# Fitting an antibody to molybdopterin synthase

A tyrosine on a target loop sits where this antibody's two chains meet, taking hydrogen bonds from both. It belongs to the molybdopterin synthase catalytic subunit from Alphaproteobacteria.

Target: MGVRVQTDPFNAGAELKTFSSVQTNAGAVVTFTGIVRDLPDNPLAFMEIEHYPGMTEKALEKICDTAIERWKLADALVIHRYGKLTAGEDIMMVATASKHRKDAFEAAEFLMDYLKSRAPFWKKEHAKDGADWVAQRSEDEDALNRW

Starting antibody Fv: VH: QVQLPESGPRLVKPSETLSLTCSVSGESVDGSFLAWTWIRQHPGKGLEWIGNILVVVLQEYSPSLKTRLTISIDTSKNQFYLRLNSATAADTAVYYCARENIGPPRDEGASNAMHVWGQGTTVTVSS VL: DIVMTQSPLSLPVTPGEPASISCRSSQSLLESNGYTFFDWYLQKPGQSPQLLIYLISNRASGVPDRFSGSGSGTYFTLKISRVEAEDVGVYYCMQGSYGRLTFGQGTKVEIK

The predicted pose of the binder on its target:
């Protein structure tokens, strides 16, 4: 199980290859990568992400441990950036490994739903007409109800 | 206005479980940028942090109480709870609940800062 | 755990005079992102504690500007520029690094 919160970019393809290559008891791997959107009518927009050092990592570790226990995962990986990110950059990724694909898919979706709603990250979007912190959406909270 | 009344038995027998409820009014207990906290104060002594539940999924406990301690939340009742097993006379204290605001440090105030406190409830552990 | 040590533990004051309380942590509270989760709280007689200062130096809403906080690393100070009668009570420092909170022992401020 790996949880990394970092300012440096990561290579999602290389991370996925490394994650998959060390699995000895898995038949399925699922991954998701989040990317800063590149909007045509808002060029040069950038995103600023803050986290709560120590607390954010612990929250992600607890969410990962829950997913591993509930779906009997062989492994899980979460990588999330903070700091200044520009359009097209990878924000984060998750990867899950399990014997069967259903568990890997469900666990990856669980990780995404809980990360968005329960990990202490704050996002400030810098658009051409100003900057605002991104508010927590009710859809993100509602997604947790199925778990 | 947000209010955090504490409730529960005022007298607990040794070896039994100390159980308290914090009822949250004026806001939802399951907010993403809030932590819900228990603090106690022994007679004539200072404040002692017991633990919290952060963003509904993460509990942190004082190391000295961790093995006896459970903090939990019930979103349908808008409450959070303290359970302290195997009570002893050393657990006699005033118990407070509090709300931490963990929003963006630059725009909303300090993380971990306890902006709202309950009125406190006295629990005595005695035969 | 991080130990927070306040000085003095008892502080008799005369209204109108300045007062100062210090707090020292057993290790640096400076986080890698440049923040220091350090607060001051006041517990007036018979009341629940209330937040005075957060993030070393920011006054909480409604706190008079006679209260100020400063410090860095392991050493922090609360100053009251002119003590008033309603400032009596017990002052606590608190650190919040890594989601575990610890309070200082308290400083009892009372009128001479």
């Amino acid at each position: 199980m790996g949880v990394r919160v970092q300012t440096d970019p990561f290579n999602a393809g290389a991370e996925l290859k490394t994650f998959s290559s060390v699995q000895t008891n898995a038949g399925a791997v699922v991954t998701f990568t989040g990317i800063v959107r590149d909007l045509p009518d808002n060029p040069l927009a950038f995103m600023e992400i803050e986290h709560y050092p120590g607390m954010t990592e612990k929250a992600l570790e607890k969410i990962c441990d829950t997913a591993i226990e509930r779906w009997k995962l062989a492994d899980a990986l979460v990588i999330h950036r903070y700091g200044k990110l520009t359009a097209g950059e990878d924000i984060m990724m998750v990867a899950t490994a399990s014997k069967h694909r259903k568990d890997a898919f469900e666990a990856a979706e669980f990780l995404m739903d809980y990360l968005k709603s329960r990990a202490p990250f704050w996002k400030k979007e810098h658009a051409k007409d100003g900057a605002d912190w991104v508010a927590q959406r009710s859809e993100d909270e509602d997604a947790l109800n199925r778990w | 206005q947000v209010q955090l009344p504490e409730s529960g038995p005022r007298l607990v027998k040794p070896s039994e479980t100390l159980s308290l409820t914090c009822s949250v009014s004026g806001e939802s207990v399951d907010g993403s940028f809030l932590a819900w906290t228990w603090i106690r104060q022994h007679p004539g002594k200072g404040l002692e942090w017991i633990g919290n539940i952060l963003v509904v999924v993460l509990q942190e406990y004082s190391p000295s109480l961790k093995t006896r301690l459970t903090i939990s939340i019930d979103t349908s009742k808008n409450q959070f709870y303290l359970r302290l097993n195997s009570a002893t006379a050393a657990d006699t204290a005033v118990y407070y609940c509090a709300r931490e605001n963990i929003g963006p440090p630059r725009d909303e105030g300090a993380s971990n800062a306890m902006h709202v406190w309950g009125q406190g409830t006295t629990v005595t552990v005695s035969s | 755990d991080i130990v927070m040590t306040q000085s003095p533990l008892s502080l008799p004051v005369t209204p109108g005079e300045p007062a100062s309380i210090s707090c020292r942590s057993s290790q640096s509270l400076l986080e890698s992102n440049g923040y220091t989760f350090f607060d001051w709280y006041l517990q007036k007689p018979g009341q629940s504690p209330q937040l005075l200062i957060y993030l070393i130096s920011n006054r909480a809403s409604g706190v008079p500007d006679r209260f100020s906080g400063s410090g860095s690393g392991t050493y922090f100070t609360l100053k009251i520029s002119r003590v008033e009668a309603e400032d009596v009570g017990v002052y606590y420092c608190m650190q919040g690094s890594y989601g575990r909170l610890t309070f200082g022992q308290g400083t009892k401020v009372e009128i001479k």

All structures here, and all verdicts on binding, are computed rather than measured. Numbering runs sequentially along each chain. Antibody residues are marked heavy or light, while unmarked ones, like that tyrosine, Y52, are the target's. Each mutant is built on the best design so far, the parent, and replaces it only by doing better.

## 1. Heavy V55->I, heavy G103->S, light Y35->K

Would these changes raise or lower predicted binding? Lower it, most likely. In the parent, heavy V55 rests against R118 and hydrogen-bonds to it through the backbone, while heavy G103 and light Y35 graze W122 and E50. The mutant cannot be placed reliably, so the cause stays unknown.

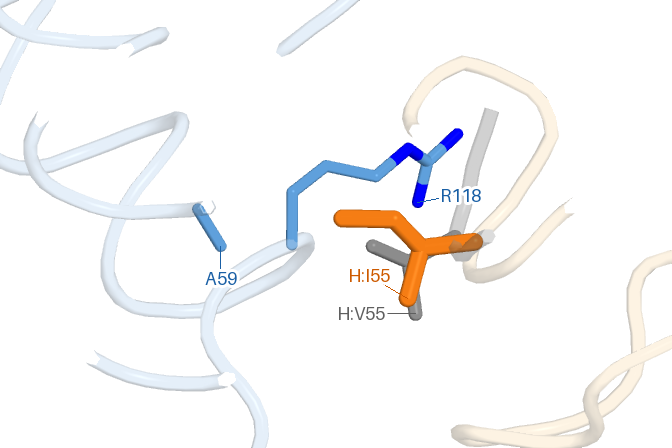
Heavy V55->I near A59 and R118, with the old side chain gray, the new orange and target residues blue. In every panel, a dashed line is a polar contact in that particular model; only those that persist from model to model count as bonds in the text.

## 2. Heavy V56->D, heavy L58->I

Does this pair weaken binding? No, predicted binding looks unaffected. Heavy D56 gives up valine's contact with R118 and, despite its opposite charge, forms no salt bridge. Heavy I58 stays against the helix at K58 and A59 and adds M55, perhaps compensating.

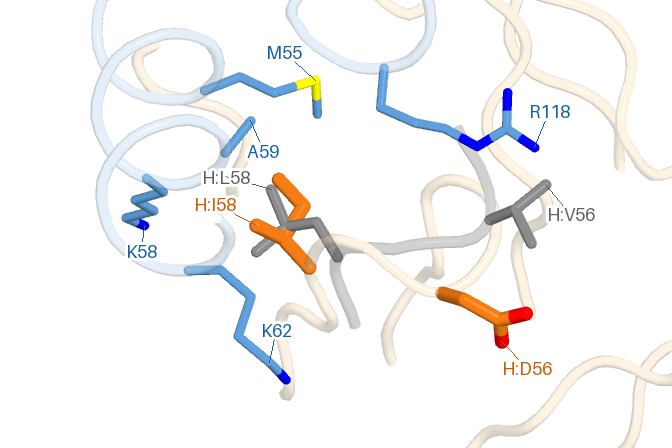
Heavy L58->I and V56->D near M55, K58, A59, K62 and R118.

## 3. Heavy R106->P, heavy S111->E

What do these CDR-H3 changes do? They leave predicted binding unchanged. Proline loses arginine's salt bridges to E48 and E50, and heavy position 111 has no lasting contact either way. The bridges may be worth little, or new hydrogen bonds from CDR-H2 to K62 may offset them.

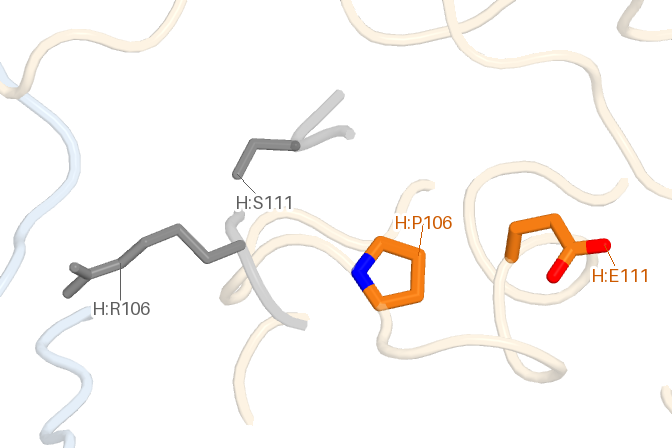
Heavy R106->P and S111->E, with the parent laid onto the mutant's pose.

## 4. Heavy I102->T, light N33->T

Is this version a better binder than the parent? No, it is predicted to be poorer. The parent's light N33 leans on P53, and heavy I102 brushes Y52 and W122. Threonine may fit either spot less well, but the mutant's pose is too uncertain to tell.

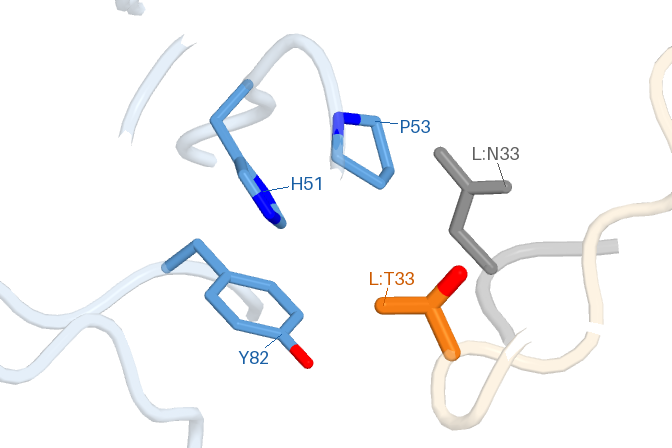
Light N33->T near H51, P53 and Y82.

## 5. Light F37->Y, light Y98->G

Do these changes push predicted affinity up or down? Up, and both carry forward. Light Y37 keeps an aromatic ring against Y52, while light G98 gives up tyrosine's packing on P53 and only skims that loop. Removing bulk may help the loop settle, though the contacts show no clear gain.

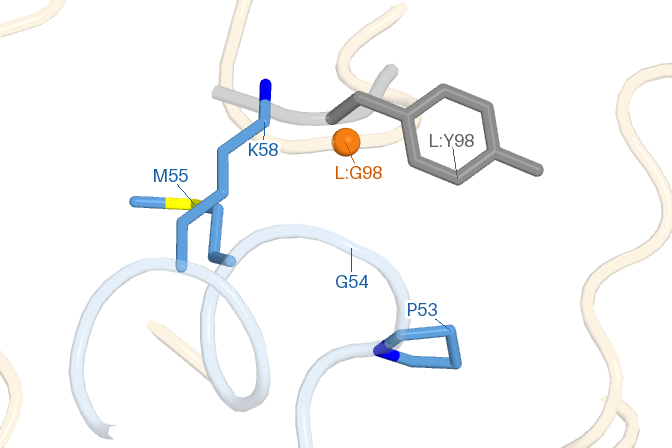
Light Y98->G near P53, G54, M55 and K58.

## 6. Heavy V57->Q, heavy E60->W, light N33->L

If built, would this mutant beat the parent? Probably not; it is predicted to fall far short. No dependable pose emerges, but each change threatens something: heavy V57's packing on Y114 and R118, heavy E60's salt bridge to K58, and light N33's hydrogen bond to the H51 backbone.

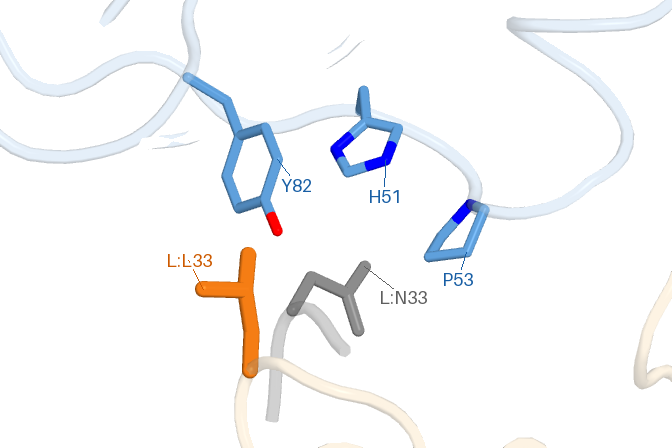
Light N33->L near H51, P53 and Y82, with the mutant laid onto the parent's pose.

## 7. Heavy L54->S, heavy L58->F, light G99->D

Should we expect higher or lower binding from this trio? Much lower, most likely. The parent's leucines cover M55, K58 and A59, with light G99 close to Y52 and M55. Shrinking one leucine, enlarging the other and adding charge may spoil that fit, though the mutant's placement is unresolved.

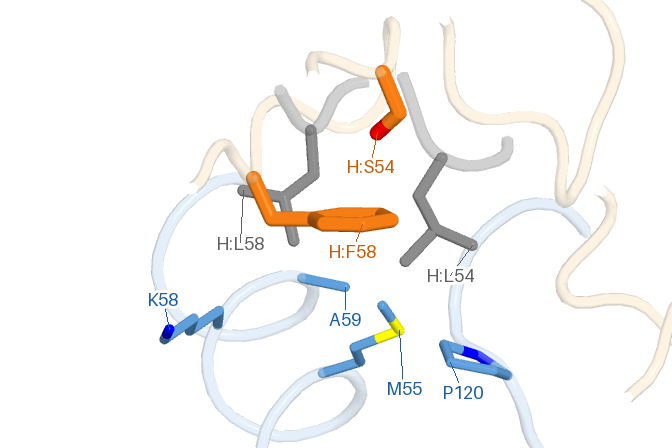
Heavy L58->F and L54->S near M55, K58, A59 and P120.

## 8. Heavy I102->M, heavy N112->W, light G98->L

Do these changes weaken binding? No, it looks unaffected in the prediction. Heavy M102 still lies against Y52 and M55, and heavy W112, whose ring NH can donate a hydrogen bond, keeps asparagine's hold on Y52. Light L98 adds packing on P53 and G54, but CDR-H2 loses some on Y114 and A59.

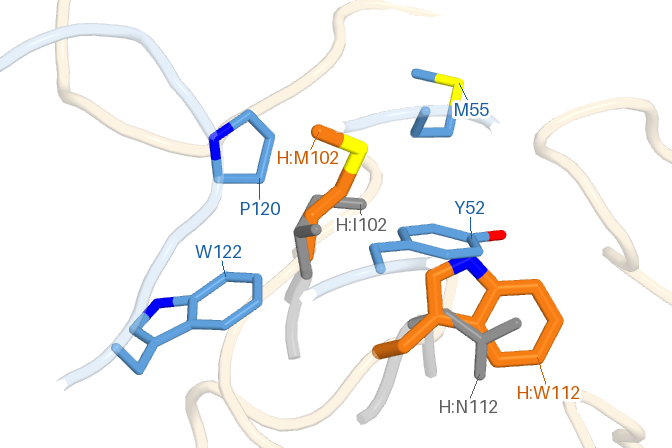
Heavy I102->M and N112->W near Y52, M55, P120 and W122.

## 9. Heavy R106->H, light S32->N

What does this pair do to binding? It leaves the prediction unchanged. Heavy H106 rests on W133 as arginine does and adds a hydrogen bond, to no evident benefit. Light N32, like serine, stays at the fringe by P53 and Y82.

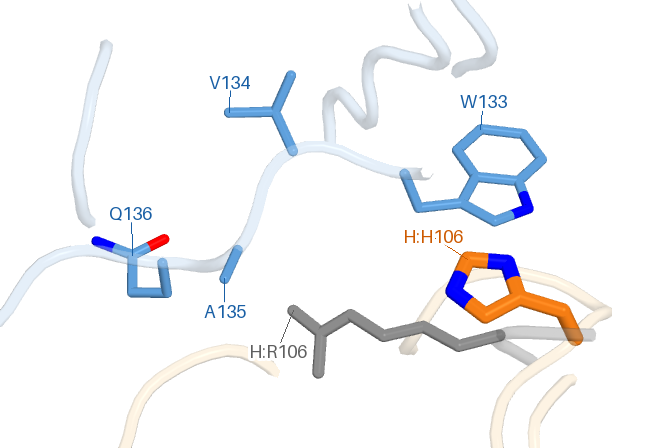
Heavy R106->H near W133, V134, A135 and Q136.

## 10. Heavy L54->Y, heavy V55->T, heavy E100->H

Is this a better binder than the parent? Yes, it is predicted to be, and it becomes the new parent. Heavy Y54 still covers M55, while heavy T55, valine-sized but bearing a hydroxyl, hydrogen-bonds to the R118 backbone. Heavy H100, like the glutamate, makes no stable target contact. Heavy L58 also reaches M55 and heavy Q59 bonds to K62, suggesting a better-seated CDR-H2.

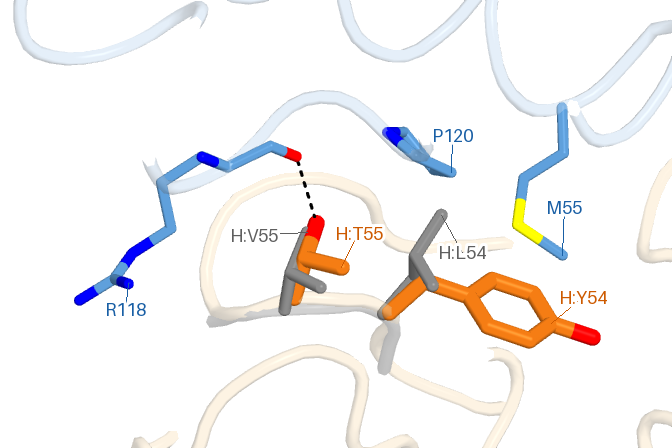
Heavy V55->T and L54->Y near M55, R118 and P120.

## 11. Heavy V57->W, heavy R106->N

Which way do these changes move predicted affinity? Down. Heavy W57 packs against K62, T66, F110 and Y114 but leaves R118, as do heavy V56's packing and heavy T55's bond to its backbone. The large ring may displace the loop. Heavy N106 also loses the parent's salt bridge to D132.

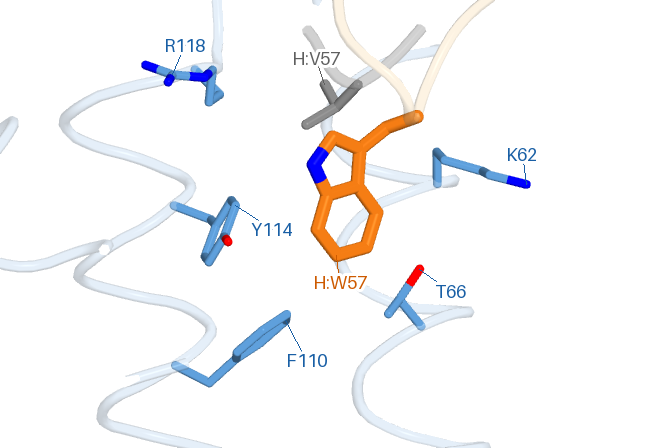
Heavy V57->W near K62, T66, F110, Y114 and R118.

## 12. Heavy Q59->E, heavy E60->L, heavy P104->V

Would this mutant, once built, outdo the parent? Most likely yes, by prediction, and all three changes are kept. The negative charge moves along one position: heavy E59 turns a hydrogen bond with K62 into a salt bridge, while heavy L60 surrenders the bridge to K58. Heavy V104 preserves proline's nonpolar contact with W122 and W133. K62 may be the better charge partner.

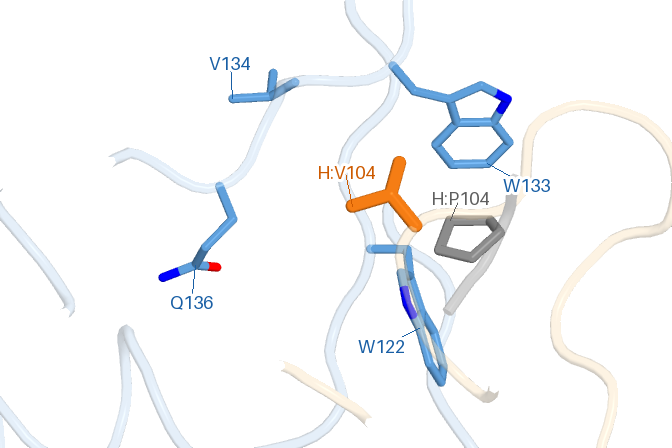
Heavy P104->V near W122, W133, V134 and Q136.

## 13. Light Y35->W, light G96->T, light R100->S

Would these be expected to raise or lower binding? Neither; it likely stays level. Light T96 keeps the backbone hydrogen bond to Y52 and adds one from its hydroxyl, and light S100 removes a positive charge near K58. Light W35, however, loses tyrosine's bond to E50, possibly cancelling those gains.

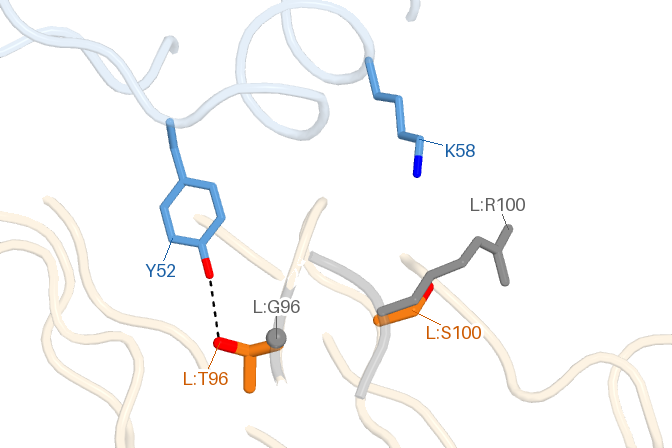
Light G96->T and R100->S near Y52 and K58.

## 14. Heavy A110->W, light G96->L, light G98->D

Does this trio weaken predicted binding? Yes, sharply. Light L96 presses on Y52 without the backbone hydrogen bond, and heavy N112 loses its bond to Y52 too. Heavy W110 finds no steady partner, and light D98 hardly engages. Disrupted bonding around Y52 is a plausible cause.

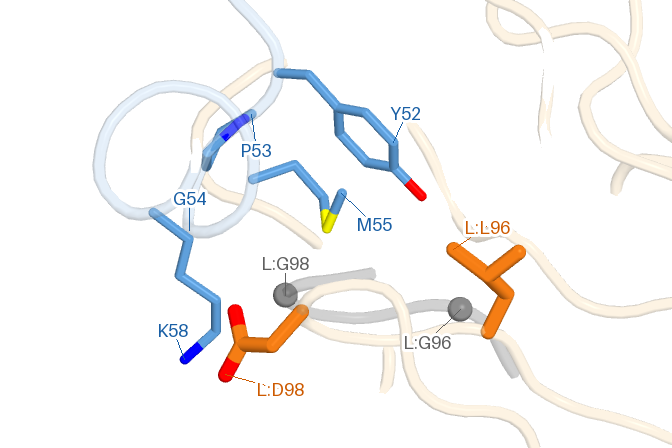
Light G98->D and G96->L near Y52, P53, G54, M55 and K58.

## 15. Heavy L58->E, heavy L60->Y, light G98->F

What effect do these changes have? They impair predicted binding. Heavy E58 abandons leucine's packing on M55, K58 and A59 without gaining a salt bridge, and heavy Y60 only grazes K58. Light F98 adds packing from Y52 to K58, apparently too little to compensate.

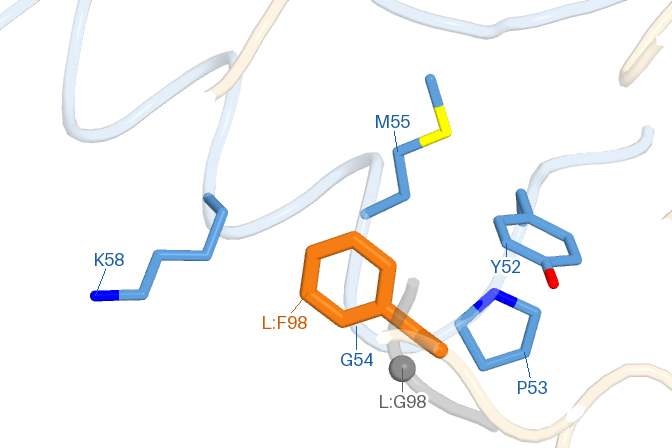
Light G98->F near Y52, P53, G54, M55 and K58.

## 16. Heavy F33->H, heavy Y54->W, light E31->D

Does this version bind better than the parent? No, it is predicted to be far poorer. Heavy H33 gains a hydrogen bond to W122, heavy W54 stays on M55, and light D31 settles against P53. Heavy I102 loses M55, perhaps crowded by tryptophan, but the contacts do not explain so large a drop.

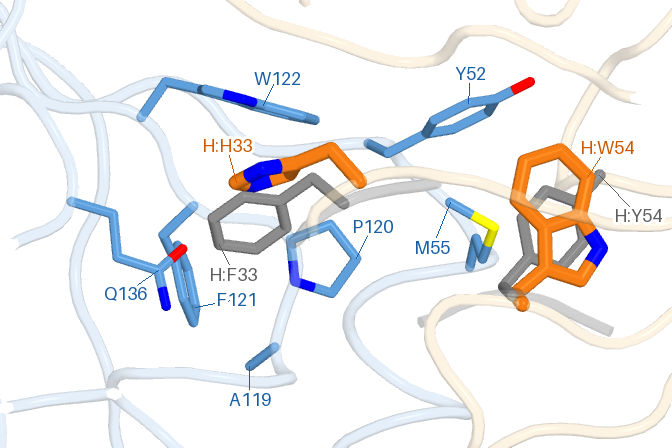
Heavy F33->H and Y54->W near Y52, M55, P120 and W122.

## What this target wants

The best design is mutant 12, predicted to bind far better than the start, with a confidently modelled interface. It carries light F37->Y and Y98->G, plus heavy L54->Y, V55->T, Q59->E, E60->L, E100->H and P104->V.

Final sequence: VH: QVQLPESGPRLVKPSETLSLTCSVSGESVDGSFLAWTWIRQHPGKGLEWIGNIYTVVLELYSPSLKTRLTISIDTSKNQFYLRLNSATAADTAVYYCARHNIGVPRDEGASNAMHVWGQGTTVTVSS VL: DIVMTQSPLSLPVTPGEPASISCRSSQSLLESNGYTYFDWYLQKPGQSPQLLIYLISNRASGVPDRFSGSGSGTYFTLKISRVEAEDVGVYYCMQGSGGRLTFGQGTKVEIK

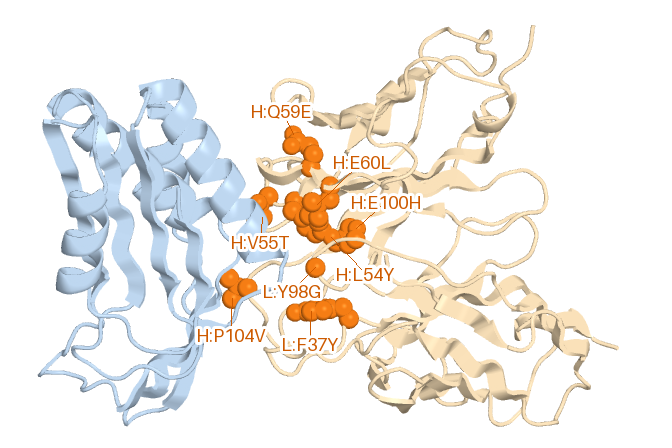
The final complex, with the target pale blue, the antibody pale orange and changed side chains as orange spheres.

Because the changes come in groups, lessons about single positions are inferences. Along the target's helices, the predictions favor a snug CDR-H2: tyrosine at heavy 54 on M55, threonine at heavy 55 and compact valine at heavy 57 against R118, leucine or isoleucine at heavy 58, and an acid at heavy 59 facing K62.

Around Y52, they favor an aromatic ring at light 37 and hydrogen bonds from heavy 112 and the light 96 backbone, with asparagine at light 33 and glycine or leucine at light 98 beside P53. Nonpolar side chains suit heavy 102 on M55 and heavy 104 on W122 and W133, while heavy 106 tolerates proline or histidine.

The predictions disfavor mutants with tryptophan at heavy 54 or 57, serine at heavy 54, or a ring or charge at heavy 58. They also argue against adding packing at the cost of the hydrogen bonds to Y52 and R118.